# Fitting an antibody to a bacterial response regulator

The surface this antibody covers takes in parts of two helices, a stretch of strand and the loops beside them, mixing charged side chains with nonpolar patches. It belongs to a Terrabacteria group protein described as a response regulator with a CheY-like receiver domain and a winged-helix DNA-binding domain, and the sequence may represent just one domain.

Target: MTKPMKYRDLVRLLKNAGFVFAREGKGDHEVWEHPELSRPVILTQTREISPAVTRIALKAIEQLSKNA

Starting antibody Fv (VH and VL): VH: EVQLVESGAEVKKPGASVKVSCKASGYTFTDYNMHWVRQAPGQRLEWMGWIIIEIGLTKYSQKFQDRVTITRDTSASTAYMELSSLRSEDTAIYYCARLHPTIERSGGYYNTLYLAYWGQGTLVTVSS VL: QSALTQPASVSGSPGQSITISCTGTSSDIGANNYVSWFQQHPGKAPKLMLYDVSNRASGVSSRFSGSKSGNTASLTISGLQAEDEADYYCSSLINGPTFVFGGGTKLTVL

The two are predicted to dock like this:
Amino acid sequence: MTKPMKYRDLVRLLKNAGFVFAREGKGDHEVWEHPELSRPVILTQTREISPAVTRIALKAIEQLSKNA
Amino acid sequence: EVQLVESGAEVKKPGASVKVSCKASGYTFTDYNMHWVRQAPGQRLEWMGWIIIEIGLTKYSQKFQDRVTITRDTSASTAYMELSSLRSEDTAIYYCARLHPTIERSGGYYNTLYLAYWGQGTLVTVSS
Amino acid sequence: QSALTQPASVSGSPGQSITISCTGTSSDIGANNYVSWFQQHPGKAPKLMLYDVSNRASGVSSRFSGSKSGNTASLTISGLQAEDEADYYCSSLINGPTFVFGGGTKLTVL
């Protein structure tokens, strides 16, 4: 089971993987994009990111290794 | 203080493999990527790949992807680069280097990203 | 993998100023300001001199300065000294955090 992550830690991973903050979305959402991926990662502006969102983000990061 | 200490020089025959280690100290090892860069005699620096230490995920240069494997041992604060099927053209100094990323919540990359810390280099000589 | 273009060599006399160019494309140097310059003396690891085009790394002399215009970045060394004789490499970030390097410039101080 994917554990929740702090926003700060997950953003650090996204940046380390080459994601770029693209824009703010509706409400408290953020859009993070990677030039090698077609789907963005959507985060909530909260201190702790839910397990579900964390899992989606980690899978997007993992896909970058497979796209090599 | 941030330090990256690499394993000692190696001499290999064509077709063998080499595994270079890079022991990190002075920072939280899992927070930063580790990069590997090589330099053949009289040649430019060549980026080989990186690893996201926290999760073990790697990305390799297209030139090396068939032969390079980058790993880490978080309990030992050590990264590794293994290059297989060695040829004489692989004779080079192999460096580990740490990126200095910043955390930012804004559009695009406008914080600094650079290879600030380098190991001392590991000479790998491939000869028959 | 693309490479950034640098002159193979540059020379100058003590006290003079010299400039080393680093030309890339709109996909690297033209796309962002993550341009770094490294100095490398024989047998030594590269040493970071400048980052973000023009920011000096800690302890680097104000004689080193940097700029960028379009797809070309420049390193300028004023008041040349014998110790500045080294190889100089530029780098740029592409498809982050993937780096591309220039071919290097040998600086000779005559």

All structures and binding outcomes here are computed, and none is measured. Antibody residues carry H: or L: for the heavy or light chain, and target residues have no prefix. Numbering runs sequentially along each chain.

At the start, H:D31 and H:E54 form salt bridges with R12, H:N33 hydrogen-bonds to the backbone of N16, and H:L57 lies against I61, E62 and S65.

## 1. H:S106R and L:N32S

Which way does predicted affinity move with H:S106R and L:N32S? Upward. Neither position, in CDR-H3 and CDR-L1 respectively, holds a lasting target contact before or after, and H:R105 leaves Y7. The contacts do not explain the gain, and neither mutation can take sole credit. Both enter the running best.

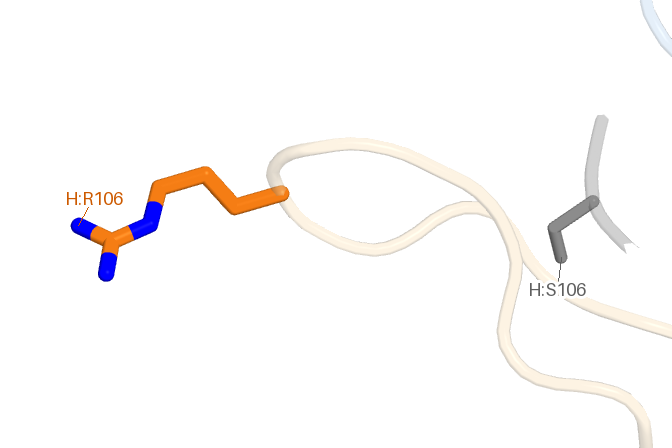
H:S106R with the old binder overlaid on the new pose, old side chain gray and new orange; target residues, blue elsewhere, are too distant to be drawn. Throughout, dashed lines are the polar contacts of just the one model drawn; the text counts only contacts that most of the models share.

## 2. L:P97L

Would the L:P97L variant be preferred over the running best? Yes, it is predicted to bind better. Proline in CDR-L3 rests against A17 and G18, while leucine in this model meets only A17. Added contacts therefore cannot be the reason, though a larger nonpolar side chain or a freer backbone may fit better. The mutation is kept.

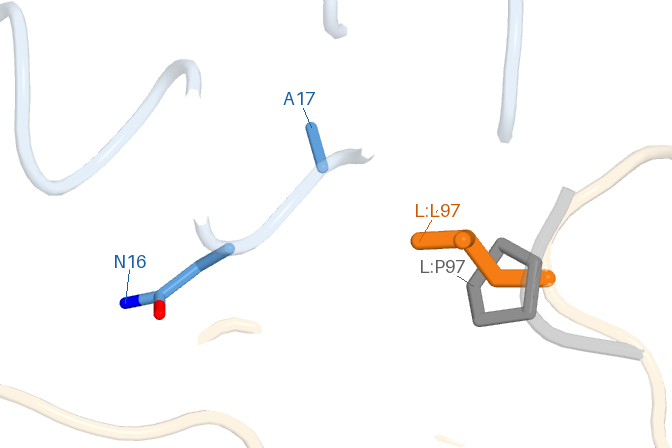
L:P97L near N16 and A17, with the old binder overlaid on the new pose.

## 3. H:I103E

Is H:I103E worth synthesizing for tighter binding? Probably not; predicted binding looks unchanged. This CDR-H3 isoleucine leans on K15. Glutamate could in principle pair with that lysine, but it finds no stable partner, and H:N111 loses touch with V20. The running best stands.

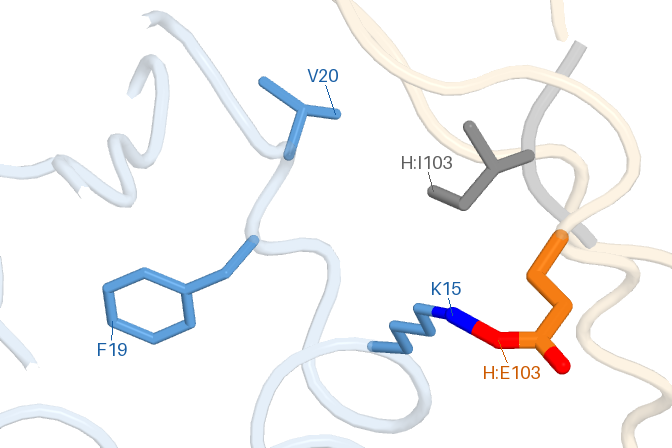
H:I103E near K15, F19 and V20.

## 4. H:K59L and L:N95A

Does the variant with H:K59L and L:N95A bind more tightly than the running best? No, it is predicted to bind far less tightly, and is dropped. The CDR-H2 lysine only grazes L64 through N67 here, whereas leucine settles against S65 and A68. Alanine retains the light chain's contact with E36, but the framework residue H:Q65 loses its hydrogen bond to N67. Removing polar groups near acidic E36 may be costly, though the two effects cannot be separated.

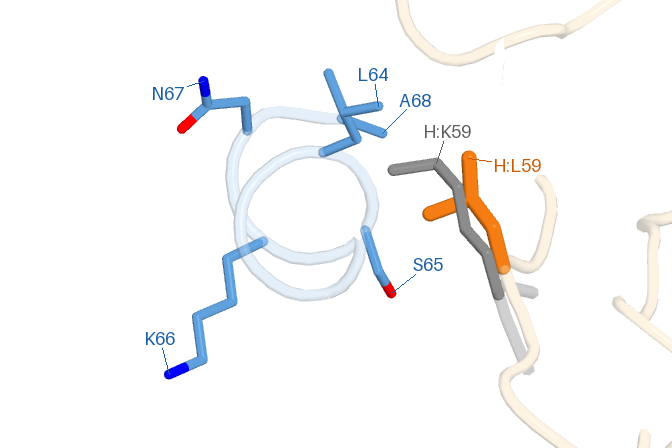
H:K59L beside the target stretch from L64 to A68.

## 5. H:P101D

Is H:P101D an improvement or a regression? A large predicted regression, so proline stays. Both residues contact K15 from CDR-H3. Farther off, L:N95 gains P35, while H:L57 loses E62 and the H:Q65 bond to N67 breaks. Proline restricts the backbone, so replacing it may unsettle the loop.

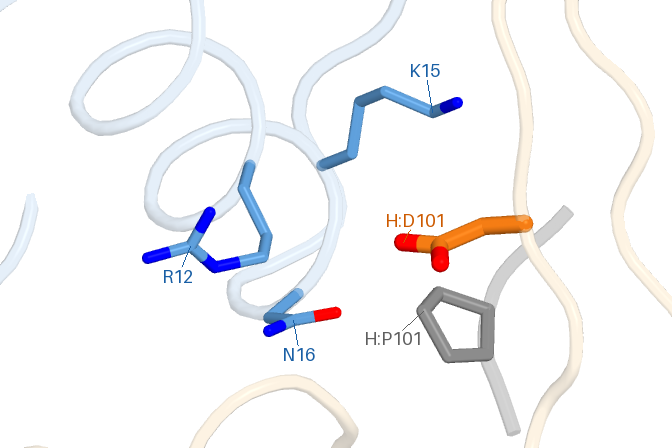
H:P101D near R12, K15 and N16.

## 6. H:N33S

Would one expect H:N33S to bind less well than the running best? No; one would expect better binding. Serine in CDR-H1 preserves both the close fit against N16 and the hydrogen bond to its backbone. Meanwhile H:L99 reaches N16 and H:Y109 reaches V11, suggesting that the shorter side chain lets CDR-H3 settle closer. The mutation is carried forward.

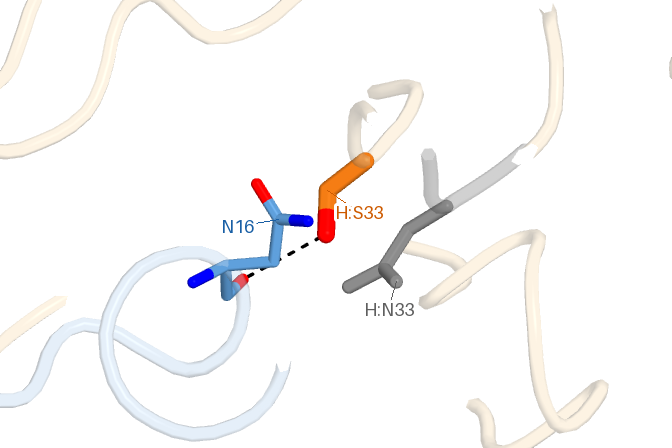
H:N33S beside N16.

## 7. H:L57I

Where does predicted affinity go with H:L57I? Nowhere much; it stays about level. Isoleucine in CDR-H2 keeps leucine's contacts with I61 and E62 but gives up S65, which now hydrogen-bonds to the backbone of H:T58. The H:Q65 bond to N67 is lost. This helix face seems to accept either nonpolar shape, and leucine remains.

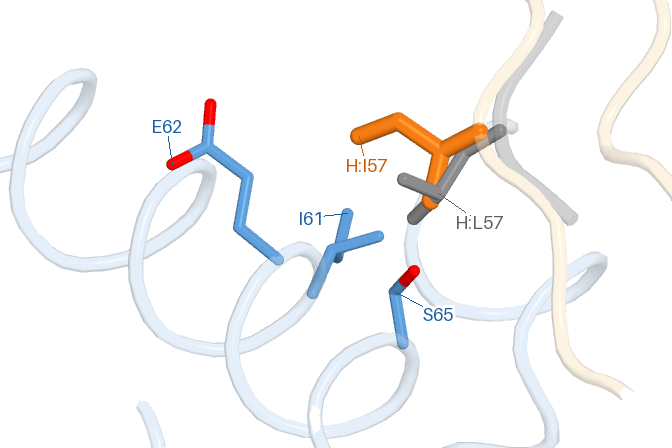
H:L57I near I61, E62 and S65.

## 8. H:Y109H and L:Y34S

Would H:Y109H with L:Y34S be preferred for engaging the target? No, the running best is predicted to bind far better, and it stays. H:Y109 in CDR-H3 hydrogen-bonds to Y7 and nestles among V11, K15, F21 and W32. The smaller, more polar histidine merely brushes K15 and F21. L:Y34 has only a glancing contact with V20 to lose, so the heavy-chain mutation is the likelier cause, although it is not tested alone.

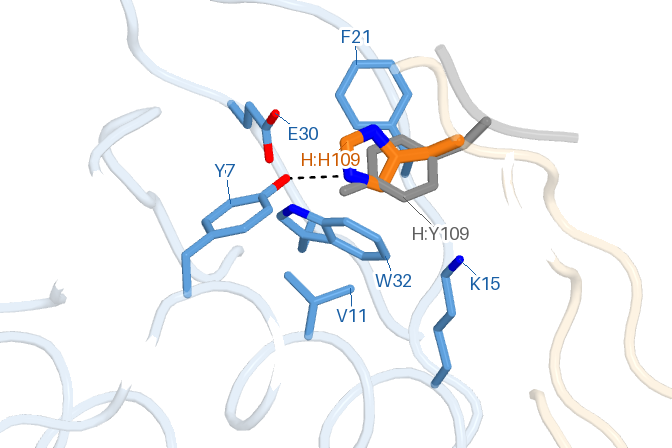
H:Y109H among Y7, V11, K15, F21, E30 and W32.

## 9. H:E54N and H:N111E

If tighter binding is the goal, is H:E54N with H:N111E worth making? No, it is predicted to bind far worse. Asparagine at H:54 still meets L13 but has no charge to bridge to R12. Glutamate at H:111 gains a salt bridge to K15 while surrendering contact with V20 and F21, including a hydrogen bond to the F21 backbone. The new charge pair apparently cannot repay the combined losses, and neither mutation is kept.

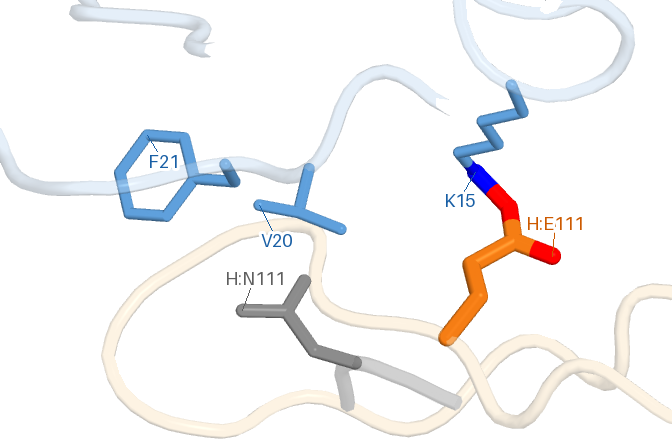
H:N111E near K15, V20 and F21.

## 10. H:L99K

Does H:L99K bind more tightly than the running best? No, far less tightly in the prediction, so leucine stays. Lysine still lies against N16, but H:S33 loses its hydrogen bond to that residue's backbone and H:W50 leaves L64. New hydrogen bonds from H:T58 and H:K59 do not compensate. A charge may be hard to accommodate in the close quarters around N16.

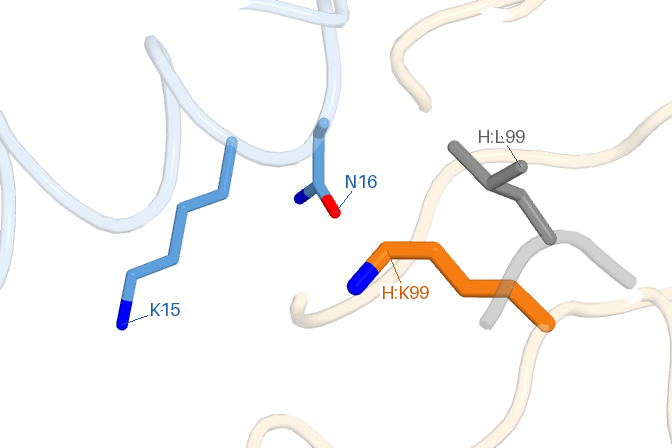
H:L99K near K15 and N16.

## 11. H:T102D

For binding, is H:T102D a step forward or back? The prediction is a step back, and the variant is set aside. Threonine in CDR-H3 sits against K15, whereas aspartate hardly reaches it, and H:I52 loses N16. Shape seems to matter more here than an opposite charge.

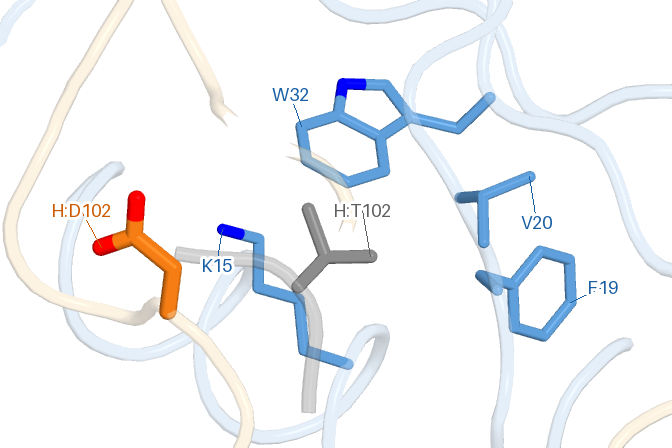
H:T102D near K15, F19, V20 and W32.

## 12. H:S33N and H:R106S

Would one anticipate weaker binding from H:S33N and H:R106S, which restore two starting residues? Yes, weaker binding is predicted, and the running best holds. Asparagine keeps the hydrogen bond to the N16 backbone but loses the close fit, and H:I52 parts from N16 and A17. H:106 has no lasting contact either way. This agrees with variant 6, although the share due to H:106 is unknown.

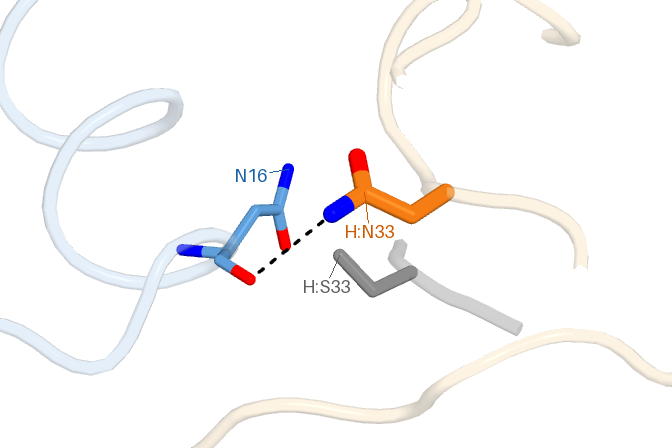
H:S33N beside N16.

## 13. H:S33N and H:T102D

In which direction do H:S33N and H:T102D together move predicted affinity? Steeply downward, so both are discarded. Residue H:102 trades its close fit against K15 for a backbone hydrogen bond. H:N33 still bonds to the N16 backbone, but neither it nor H:L99 sits snugly on N16. Each residue is disfavored separately, in variants 6 and 11, and their costs appear to accumulate.

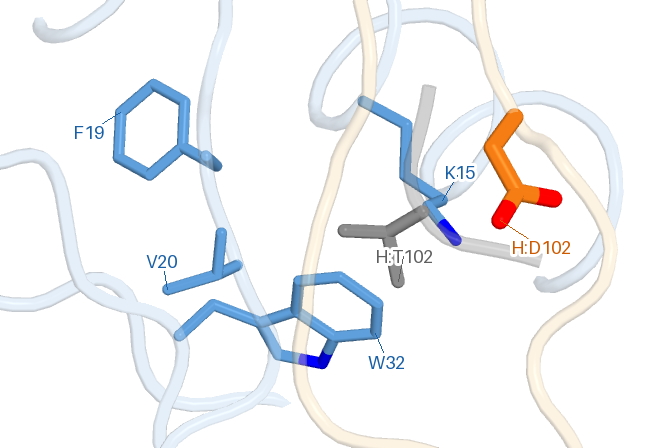
H:T102D in the double variant, near K15, F19, V20 and W32.

## 14. H:L99N and H:N111G

Would H:L99N with H:N111G be chosen over the running best? No, the running best has much better predicted binding and is retained. Asparagine at H:99 replaces a nonpolar contact with N16 by a hydrogen bond. Glycine at H:111, lacking a side chain, lets go of V20 and F21 and only skims K15 and F19. Losing the strand is a plausible cause, but either mutation could contribute.

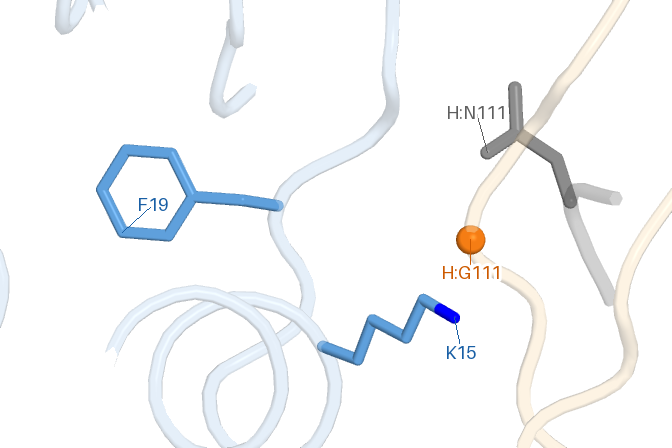
H:N111G near K15 and F19, with the old binder overlaid on the new pose.

## 15. H:N111Y

Does H:N111Y merit synthesis as a route to tighter binding? No, its predicted binding is far worse. Tyrosine still covers V20 and F21 but lacks the hydrogen bond to the F21 backbone. Nearby, H:Y109 loses Y7 and V11. Asparagine, which stays, probably suits this spot because its small amide can bond to the strand without crowding its neighbors.

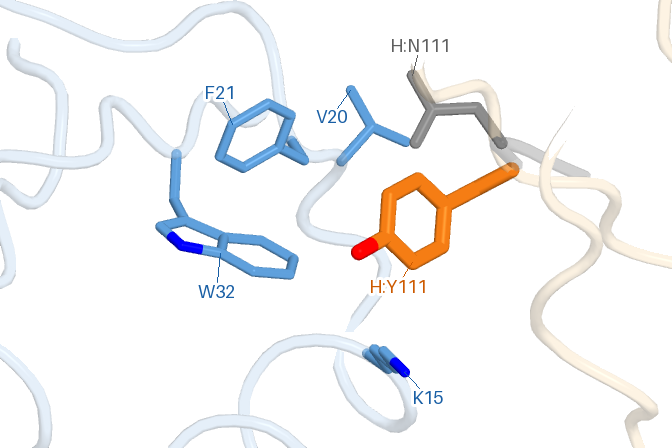
H:N111Y near K15, V20, F21 and W32.

## 16. H:K59H and H:P101Y

Does H:K59H with H:P101Y hold the target more tightly? No, less tightly according to the prediction. Histidine preserves lysine's hydrogen bond to the L64 backbone but loses the salt bridge that lysine now makes with E36. Tyrosine spreads beyond K15 onto R12 and N16, while H:Y109 loses V11 and K15. The new contacts may displace more useful ones, though neither mutation is isolated. Both are left behind.

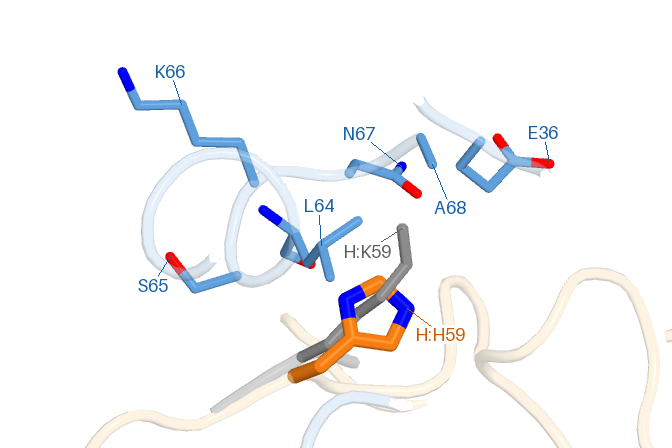
H:K59H near E36 and the stretch from L64 to A68.

## 17. L:L97P

Is the reversion L:L97P an improvement or a regression? A large regression in predicted binding. Leucine now lies against both A17 and G18, whereas proline makes only faint contact with A17 and H34. H:W50 also loses L64, and H:L99 loses N16. Leucine may help seat both chains, and it is retained.

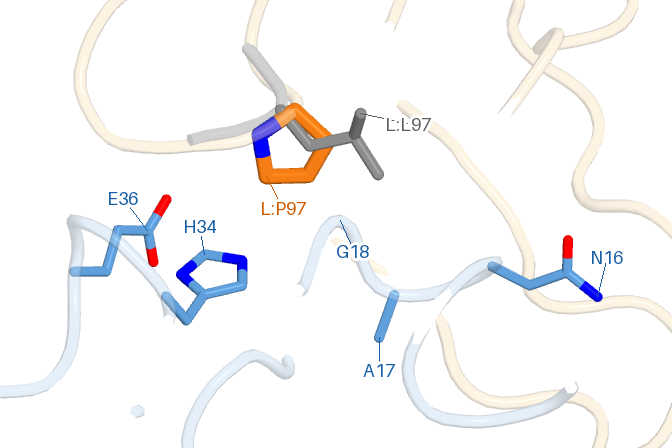
L:L97P near N16, A17, G18, H34 and E36.

## The resulting design and what the target wants

The best design overall is variant 6, carrying H:N33S, H:S106R, L:N32S and L:P97L. It is predicted to bind far better than the start, and its interface is modelled with confidence.

Final sequence: VH: EVQLVESGAEVKKPGASVKVSCKASGYTFTDYSMHWVRQAPGQRLEWMGWIIIEIGLTKYSQKFQDRVTITRDTSASTAYMELSSLRSEDTAIYYCARLHPTIERRGGYYNTLYLAYWGQGTLVTVSS VL: QSALTQPASVSGSPGQSITISCTGTSSDIGASNYVSWFQQHPGKAPKLMLYDVSNRASGVSSRFSGSKSGNTASLTISGLQAEDEADYYCSSLINGLTFVFGGGTKLTVL

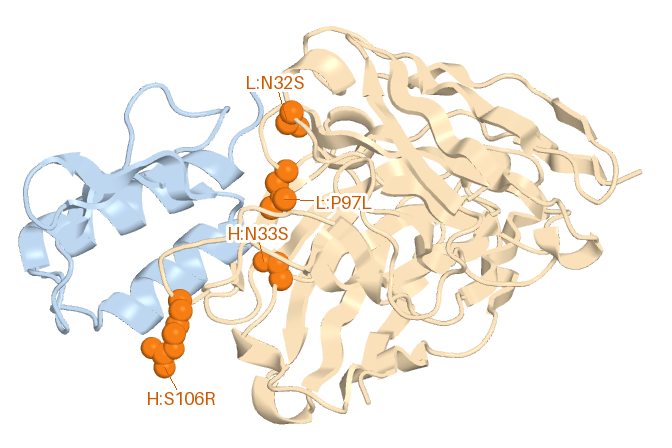
The final complex, with the target pale blue, the binder pale orange and side chains that differ from the start as orange spheres.

Around N16, A17 and G18, the predictions favor a close, uncharged fit: a small hydrogen-bonding serine at H:33 and leucines at H:99 and L:97. Along V20 and F21 they favor asparagine at H:111, bonded to the target backbone. Tyrosine at H:109 appears to suit the adjoining aromatic patch, though that evidence comes from paired mutations.

Toward the edges, the favored design keeps acidic H:D31 and H:E54 opposite R12, and lysine at H:59 opposite E36, although none of these salt bridges is tested alone. Either leucine or isoleucine serves at H:57. H:S106R and L:N32S help as a pair for no visible reason.

The predictions discourage lysine at H:99, tyrosine at H:111 and proline at L:97. They also give no reward for acids near K15: glutamate at H:103 changes little, while aspartate fares worse than proline at H:101 or threonine at H:102. Beside that lysine, they favor preserving the loop's fit over adding an opposite charge.